The target is guanylate kinase from Eubacteriales.

Target sequence: MTASPNKKGTLFVLSGPSGAGKGTLIQRVFELDNSFYYSVSATTREMREGEQDGVNYFFLTREKFEELINKNELLEYTEFCGNYYGTPTRMIDEKLNNGISVILEIETDGASQIKKKRPDCKSIFILPPSYEVLAHRLKKRNTETEEKIQRRLARAKEELLEAEKYDFKVINDELETAAQELLDILKNN

Starting nanobody sequence, numbered sequentially along the chain: EVQLVESGGGVVQPGGSLRLSCAASGFTLGAYNTYWYRQAAGIERELIAAIPINGVTKYVDSVKGRFTISRDNSENTMYLQMNSLRAEDTGLYYCARQPIYRNRGGDPPPPDSWGQGTLVTVSS

This is the structural model for those sequences.
């Protein structure tokens, strides 16, 4: 029985603030369903003890990485502490074309780069419970000074506005609930 | 409770074969990067083979062509088939799991669970 050749996988881009628990959430999702490809970044930094090429990173020479830049073969890239980091297009497309959906965990700036190049990707913003719960509670309660409430609301509003740019939002409050919600998004899109 | 239990070690002559098993409970093997390590007496534990979550098996040079790592998802068990064994293969063999997430640019997370090890002795 052949797989359906016309059904491509979906590129999922996950982002969210530090402290949202993205890694533990993604790990839990894979425990429930490990049919997705978790994207592995390319880097020019040297491989360290405990790392393996193709597992933790694709370790490239600077020359090879710059070749990818010049050929526009990266979905996104950045330079950090003198080394390049990026997401090669070829590996992602290979998985998608074989019907395997891809999970790419990345910062909001990288997510923006990818959305511009791949408008059909599905973006997911992971929210910590403190931001969403705080915003919700502050709107329901008036127990603090107006000035303090407004500062908290402004911060929460900025987080919600950033999240509004994404196709989906997941609040990581209770791990099992959040993982099932994320998995449902991954499976239905 | 997360557990990894190795088995299949024993005494074998040079040129012989052994198959090690790593039975996992409390988690799904296929959701983690998983490894075989070995430790000879007086030496630090060394990585020898990996099944990353993305599926392409990896080996260090000293075991390439002689050892094969594999996984049976229905049994939640990882294997190391060891052929053409040599005296320098003697040691304790451990399986381990590693979470898949990391901060970009950082070190990989250390393996967060290990088995107790199974002894392989290659002697004439």
């Amino acid at each position: 029985m052949t797989a359906s050749p016309n059904k491509k996988g979906t590129l999922f881009v996950l982002s969210g603030p530090s402290g949202a628990g993205k890694g533990t959430l993604i790990q839990r999702v894979f425990e429930l369903d490990n049919s997705f490809y978790y994207s592995v970044s390319a880097t020019t930094r040297e491989m360290r003890e405990g790392e393996q090429d193709g597992v933790n990173y694709f370790f490239l020479t600077r020359e090879k990485f710059e070749e990818l830049i010049n050929k526009n073969e990266l979905l996104e890239y950045t330079e950090f502490c003198g080394n390049y980091y990026g997401t090669p297009t070829r590996m992602i497309d290979e998985k998608l074309n074989n019907g395997i959906s891809v999970i790419l965990e990345i910062e909001t700036d990288g997510a923006s780069q990818i959305k511009k190049k791949r408008p059909d990707c599905k973006s997911i913003f992971i929210l910590p419970p403190s931001y969403e719960v705080l915003a919700h509670r502050l709107k329901k309660r008036n127990t603090e000074t107006e000035e303090k409430i407004q500062r908290r609301l402004a911060r929460a509003k900025e987080e919600l506005l950033e999240a509004e740019k994404y196709d989906f939002k997941v609040i990581n409050d209770e791990l099992e609930t959040a993982a099932q919600e994320l998995l449902d998004i991954l499976k239905n899109n | 409770e997360v557990q990894l239990v190795e088995s299949g070690g024993g005494v074998v002559q040079p040129g012989g074969s052994l198959r090690l098993s790593c039975a996992a409970s409390g988690f799904t093997l296929g959701a983690y990067n998983t490894y075989w390590y070995r430790q000879a007496a007086g030496i630090e534990r060394e990585l020898i083979a990996a099944i990353p979550i993305n599926g392409v098996t990896k080996y260090v040079d000293s075991v390439k062509g002689r050892f094969t790592i594999s996984r049976d998802n229905s049994e939640n068990t990882m294997y190391l088939q060891m052929n053409s064994l040599r005296a320098e293969d003697t040691g304790l063999y451990y399986c381990a799991r590693q979470p898949i997430y990391r901060n970009r640019g950082g070190d990989p997370p250390p393996p967060d669970s290990w088995g107790q090890g199974t002894l392989v002795t290659v002697s004439s």

All structures and binding effects described here are computed, and none has been measured.

## Mutant 1: Y101D, R104S

Problem: The starting binder is the first reference for comparison. What happens when its CDR3 loop receives Y101D and R104S?

Solution: Predicted affinity falls. Binder R104 forms a salt bridge with target E76 and lies against Y85 and I106, whereas serine offers only a hydrogen bond to target E107. Binder D101 also loses the tyrosine's contact with target G23. Either loss could matter, and neither mutation is kept.

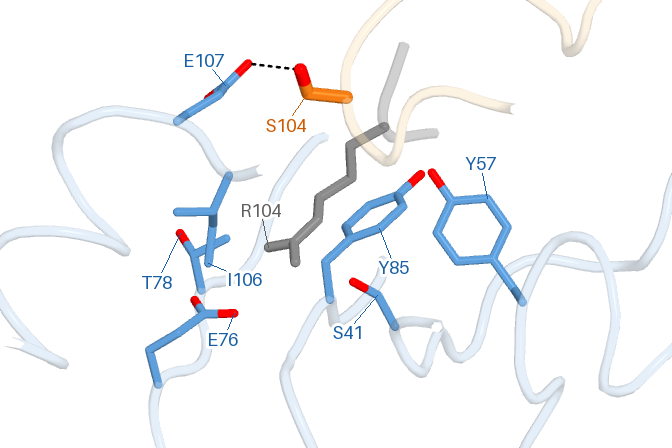
R104S near target E76, Y85, I106 and E107, with the old side chain gray, the new one orange and target residues blue. These views use one predicted model apiece and draw its polar contacts as dashes; the discussion ignores those that don't recur across predictions.

## Mutant 2: G105Y

Problem: What does G105Y do by adding an aromatic ring to CDR3?

Solution: Predicted affinity rises, making this the reference. Glycine offers only a backbone hydrogen bond to target Y57. Tyrosine rests against target T78, F80, Y85 and E107, while binder G106 takes over the backbone bond. The ring probably helps by covering a partly aromatic surface.

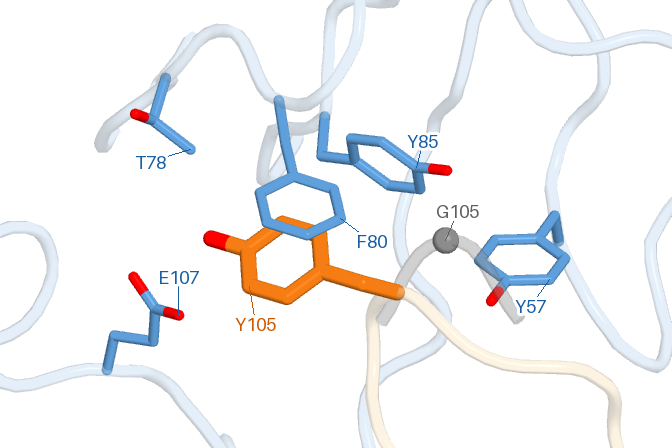
G105Y with target Y57, T78, F80, Y85 and E107.

## Mutant 3: P52K, I53L

Problem: How does the binder respond to P52K and I53L in CDR2?

Solution: Predicted affinity is far lower, so the reference stays. There, binder P52 touches target V55 and binder I53 touches target F30. A long, charged lysine may suit this nonpolar patch poorly, but the mutant cannot be placed reliably, leaving the cause uncertain.

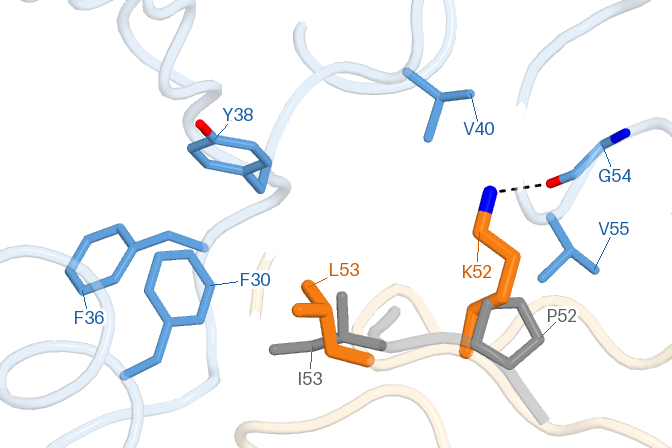
P52K and I53L with target F30, Y38 and V55.

## Mutant 4: N103D, Y105E

Problem: What follows when N103D and Y105E add negative charge to CDR3?

Solution: The pair is computed to be unfavorable and is dropped. The binder shifts, forming salt bridges from D103 to target R141 and R152, and from E105 to target R151. However, D103 approaches the like-charged target E144, and the glutamate retains only target F80 among the tyrosine's partners. The new salt bridges apparently fail to cover these costs.

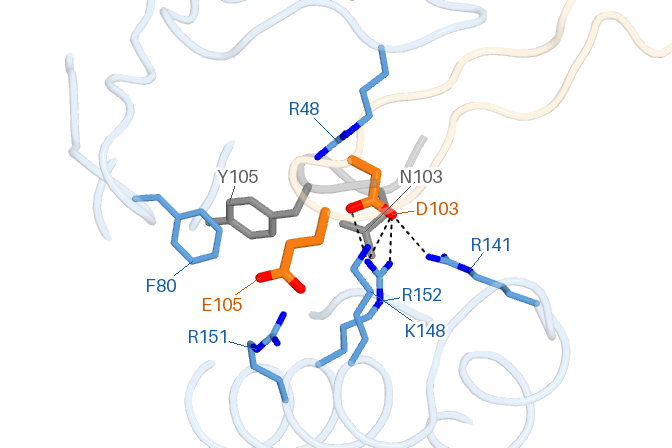
Y105E and N103D near target F80, R141, R151 and R152, with the old binder laid onto the new pose.

## Mutant 5: N103F

Problem: How does an aromatic side chain fare in N103F?

Solution: Predicted affinity is lower, and asparagine stays. Both residues merely graze target Y57. Elsewhere, binder Q98 loses a hydrogen bond to target N56, while binder K58 gains one to the backbone of target D53. These contacts offer no clear explanation.

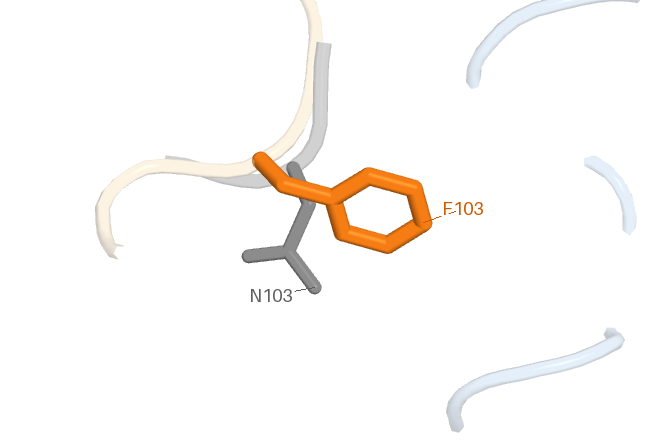
N103F, with no target residue close enough to draw.

## Mutant 6: A31G

Problem: What is the effect of removing a CDR1 methyl group with A31G?

Solution: Predicted affinity is about the same, and alanine is retained. Glycine keeps the backbone hydrogen bond to target Q27 but loses the packing against F30 and E31. Binder T28 now meets target E31, which may compensate.

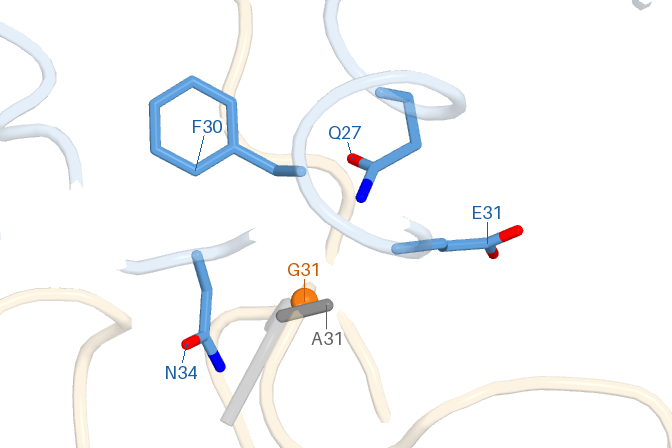
A31G with target Q27, F30, E31 and N34.

## Mutant 7: N33V, Y105V

Problem: What happens when N33V and Y105V put valine into CDR1 and CDR3?

Solution: Predicted affinity falls sharply, and both are discarded. In the reference, binder N33 contacts target V55, and binder Y105 covers the patch around target F80. Valine may be too short for that patch, but no dependable binding pose emerges, and either mutation could be responsible.

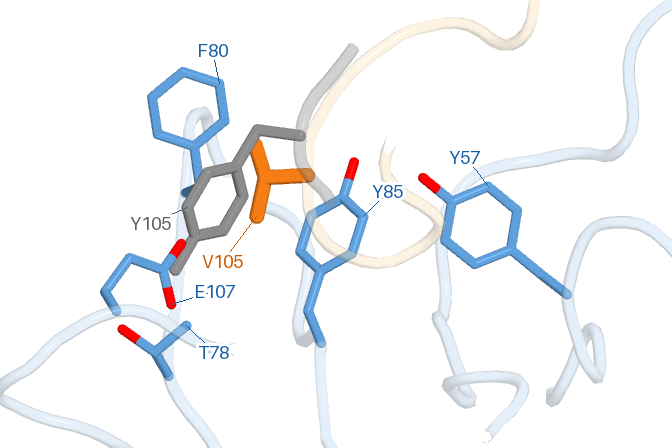
Y105V with target T78, F80, Y85 and E107.

## Mutant 8: R102K, R104P

Problem: How do the arginine replacements R102K and R104P compare with the reference?

Solution: Their predicted affinity is lower, so the arginines stay. Binder position 102 makes little contact in either model. Binder R104, however, pairs with target E76 and hydrogen-bonds to S41, T87 and, through its own backbone, Y57. Proline, lacking both charge and a backbone NH, keeps only packing against target Y85, making it the likelier cause.

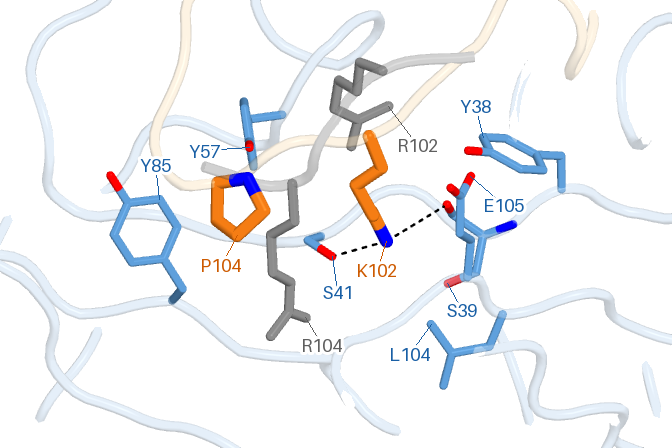
R104P and R102K with target Y38, S41, Y57 and Y85.

## Mutant 9: N33G, G106T

Problem: N33G introduces a glycine and G106T removes one. What is the net effect?

Solution: The combination is computed to be strongly unfavorable and is set aside. Binder position 33 loses contact with target V55, and position 106 loses its backbone hydrogen bond to target Y57. Hydrogen bonds from binder N54 and Q98 also disappear, suggesting a wider disturbance of the loops.

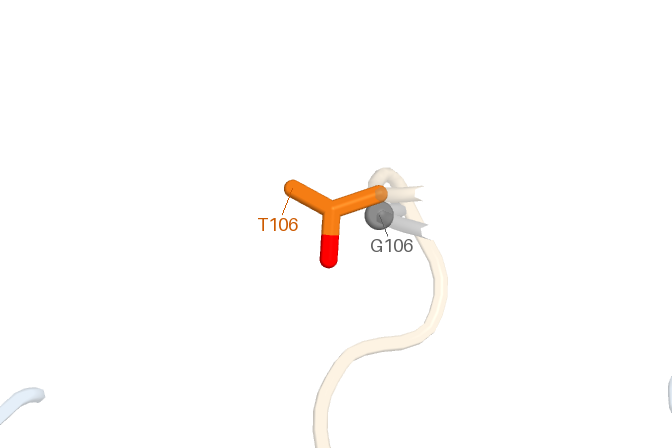
G106T, with no target residue near enough to show.

## Mutant 10: Y101R, R104S

Problem: What if Y101R and R104S move an arginine along CDR3?

Solution: Predicted affinity is much lower, and the reference stands. Like the tyrosine here, binder R101 only brushes target Y38 and E105. Binder S104 gives up the polar network with target S41, E76 and T87. A nearby positive charge apparently cannot replace one that reaches these partners.

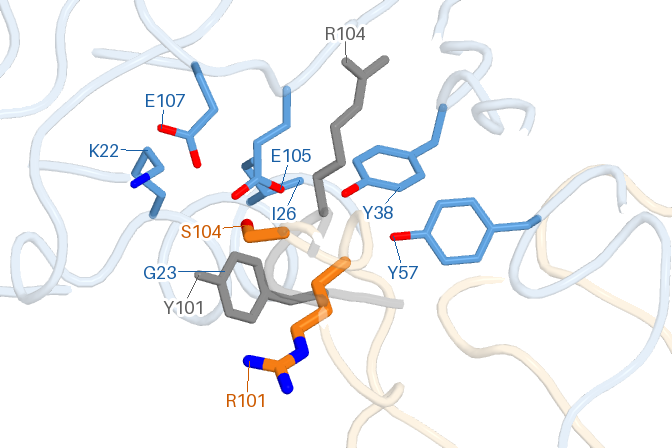
R104S and Y101R with target G23, Y38, Y57 and E105.

## Mutant 11: P52T, I53V

Problem: How do the small, branched side chains of P52T and I53V affect CDR2?

Solution: Predicted affinity is higher, and both enter the reference. Binder positions 52 and 53 still meet target V55 and F30, respectively. Binder R102 gains contact with target N56, while binder N33 and Q98 lose contacts. Compact residues may fit better here, though the contacts do not establish why.

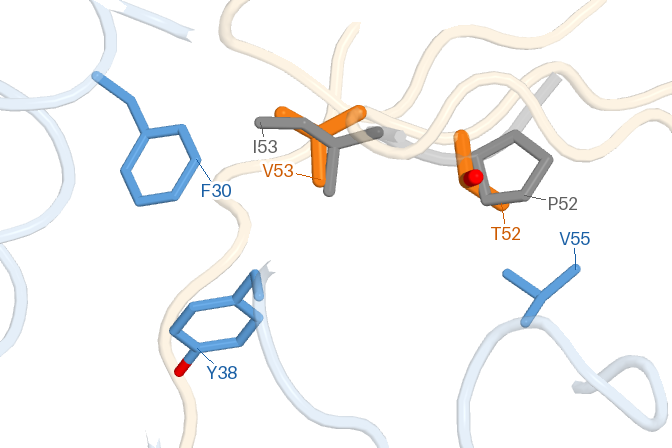
I53V and P52T with target F30, Y38 and V55.

## Mutant 12: T52S, P108T

Problem: What results from combining T52S with P108T?

Solution: Predicted affinity rises, and this mutant becomes the reference. Binder S52 keeps the contact with target V55. Binder T108 lies against target E51 and N56, as proline does, and adds a hydrogen bond to E51. Binder N33 and Q98 also recover their contacts. Any of these gains may contribute, so neither mutation takes sole credit.

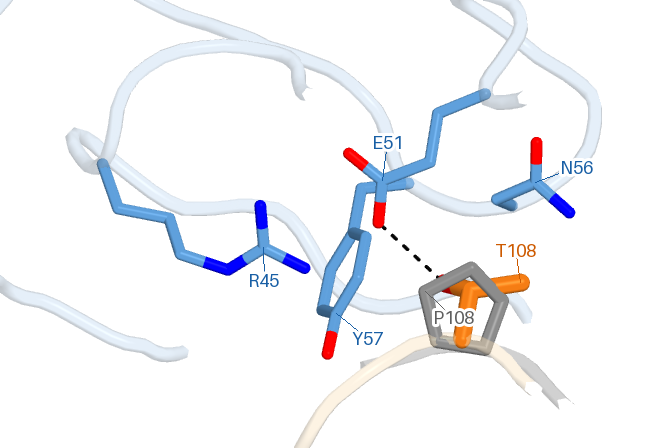
P108T with target R45, E51, N56 and Y57.

## Mutant 13: K58T, T108P

Problem: What happens when K58T accompanies the reversal T108P?

Solution: Predicted affinity hardly changes, and neither is adopted. Binder P108 loses the hydrogen bond to target E51 and the contact with N56. Binder T58 keeps lysine's packing against target Q52 and adds a hydrogen bond to it. The effects may cancel, or both may be small.

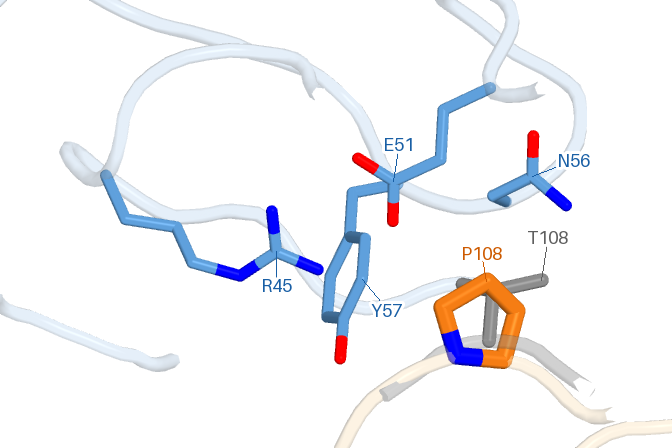
T108P with target R45, E51, N56 and Y57.

## Mutant 14: N103D

Problem: What does N103D do on its own?

Solution: It is computed to be roughly neutral, and the reference keeps N103. Either side chain scarcely reaches target Y57. This points toward Y105E as the liability in mutant 4, although the reference has since changed.

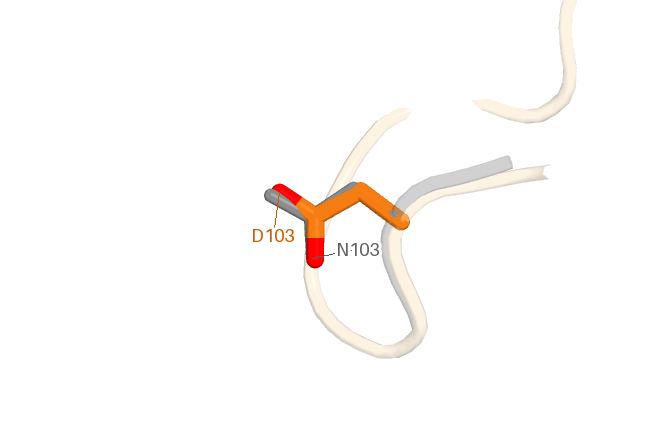
N103D, with no target residue within drawing range.

## Mutant 15: R104K, G106E

Problem: R104K preserves a positive charge, while G106E adds a negative one. How does the pair fare?

Solution: Predicted affinity falls, so neither is kept. Lysine maintains the salt bridge to target E76 and the backbone bond to Y57, but loses the hydrogen bonds to S41 and T87 and the packing against Y85 and G86. Arginine's broad, flat tip probably matters beyond its charge. Binder position 106 makes little contact either way, though losing glycine's flexibility could also contribute.

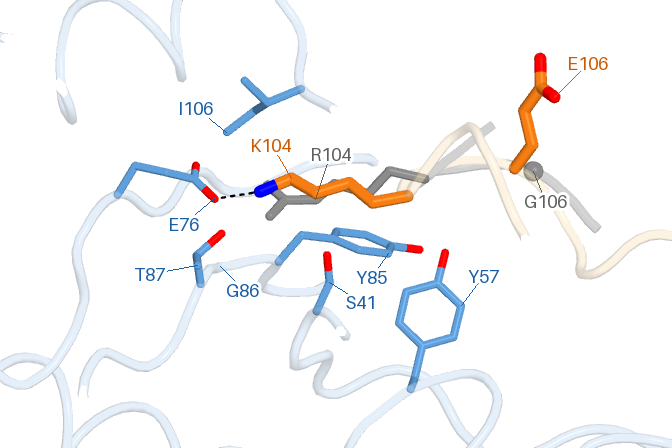
R104K and G106E with target S41, Y57, E76, Y85 and T87.

## Mutant 16: R102Q

Problem: What is the effect of removing a charge with R102Q?

Solution: Predicted affinity stays about level, and arginine remains. Both residues hydrogen-bond to the backbone of target N56 and rest against Y57. Glutamine trades packing on N56 for a hydrogen bond to Y57, suggesting that charge is dispensable here.

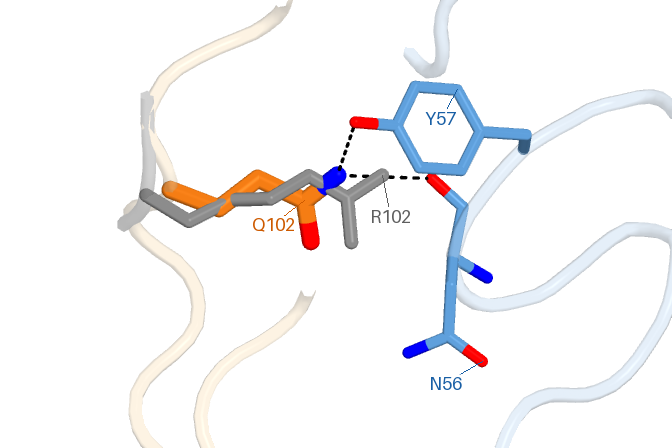
R102Q with target N56 and Y57.

## What the predictions favor

Mutant 12 is the best design overall, with far higher predicted affinity than the start and a confidently modelled interface. It carries P52S, I53V, G105Y and P108T.

Final sequence: EVQLVESGGGVVQPGGSLRLSCAASGFTLGAYNTYWYRQAAGIERELIAAISVNGVTKYVDSVKGRFTISRDNSENTMYLQMNSLRAEDTGLYYCARQPIYRNRYGDTPPPDSWGQGTLVTVSS

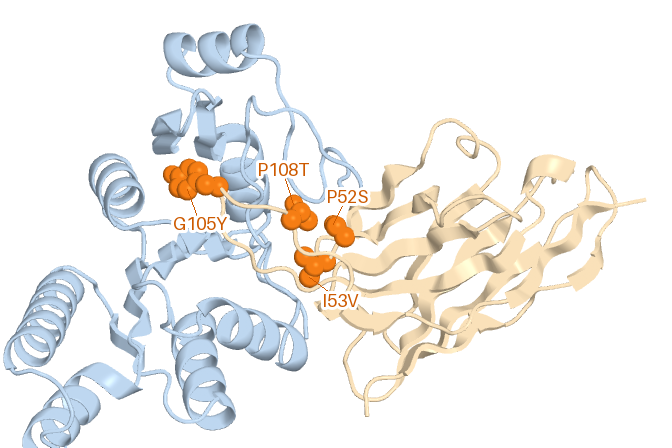
The final complex, with the target pale blue, the binder pale orange and side chains that differ from the start as orange spheres.

The predictions favor an interface built around CDR3. Binder position 104 appears to need arginine, which joins a salt bridge to target E76 with hydrogen bonds to S41 and T87. Binder position 105 favors tyrosine against target T78, F80 and Y85, the only gain traced to a single mutation.

In CDR2, the favored designs place compact residues at 52 and 53, such as serine and valine, against target V55 and F30. Threonine at binder position 108 suits target E51, though its separate benefit is unresolved. The binder tolerates glycine at 31, glutamine at 102 and aspartate at 103.

The predictions argue against phenylalanine at binder position 103. On the evidence of paired mutations, they also discourage combining lysine at 52 with leucine at 53, or replacing binder N33, R104, Y105 or G106.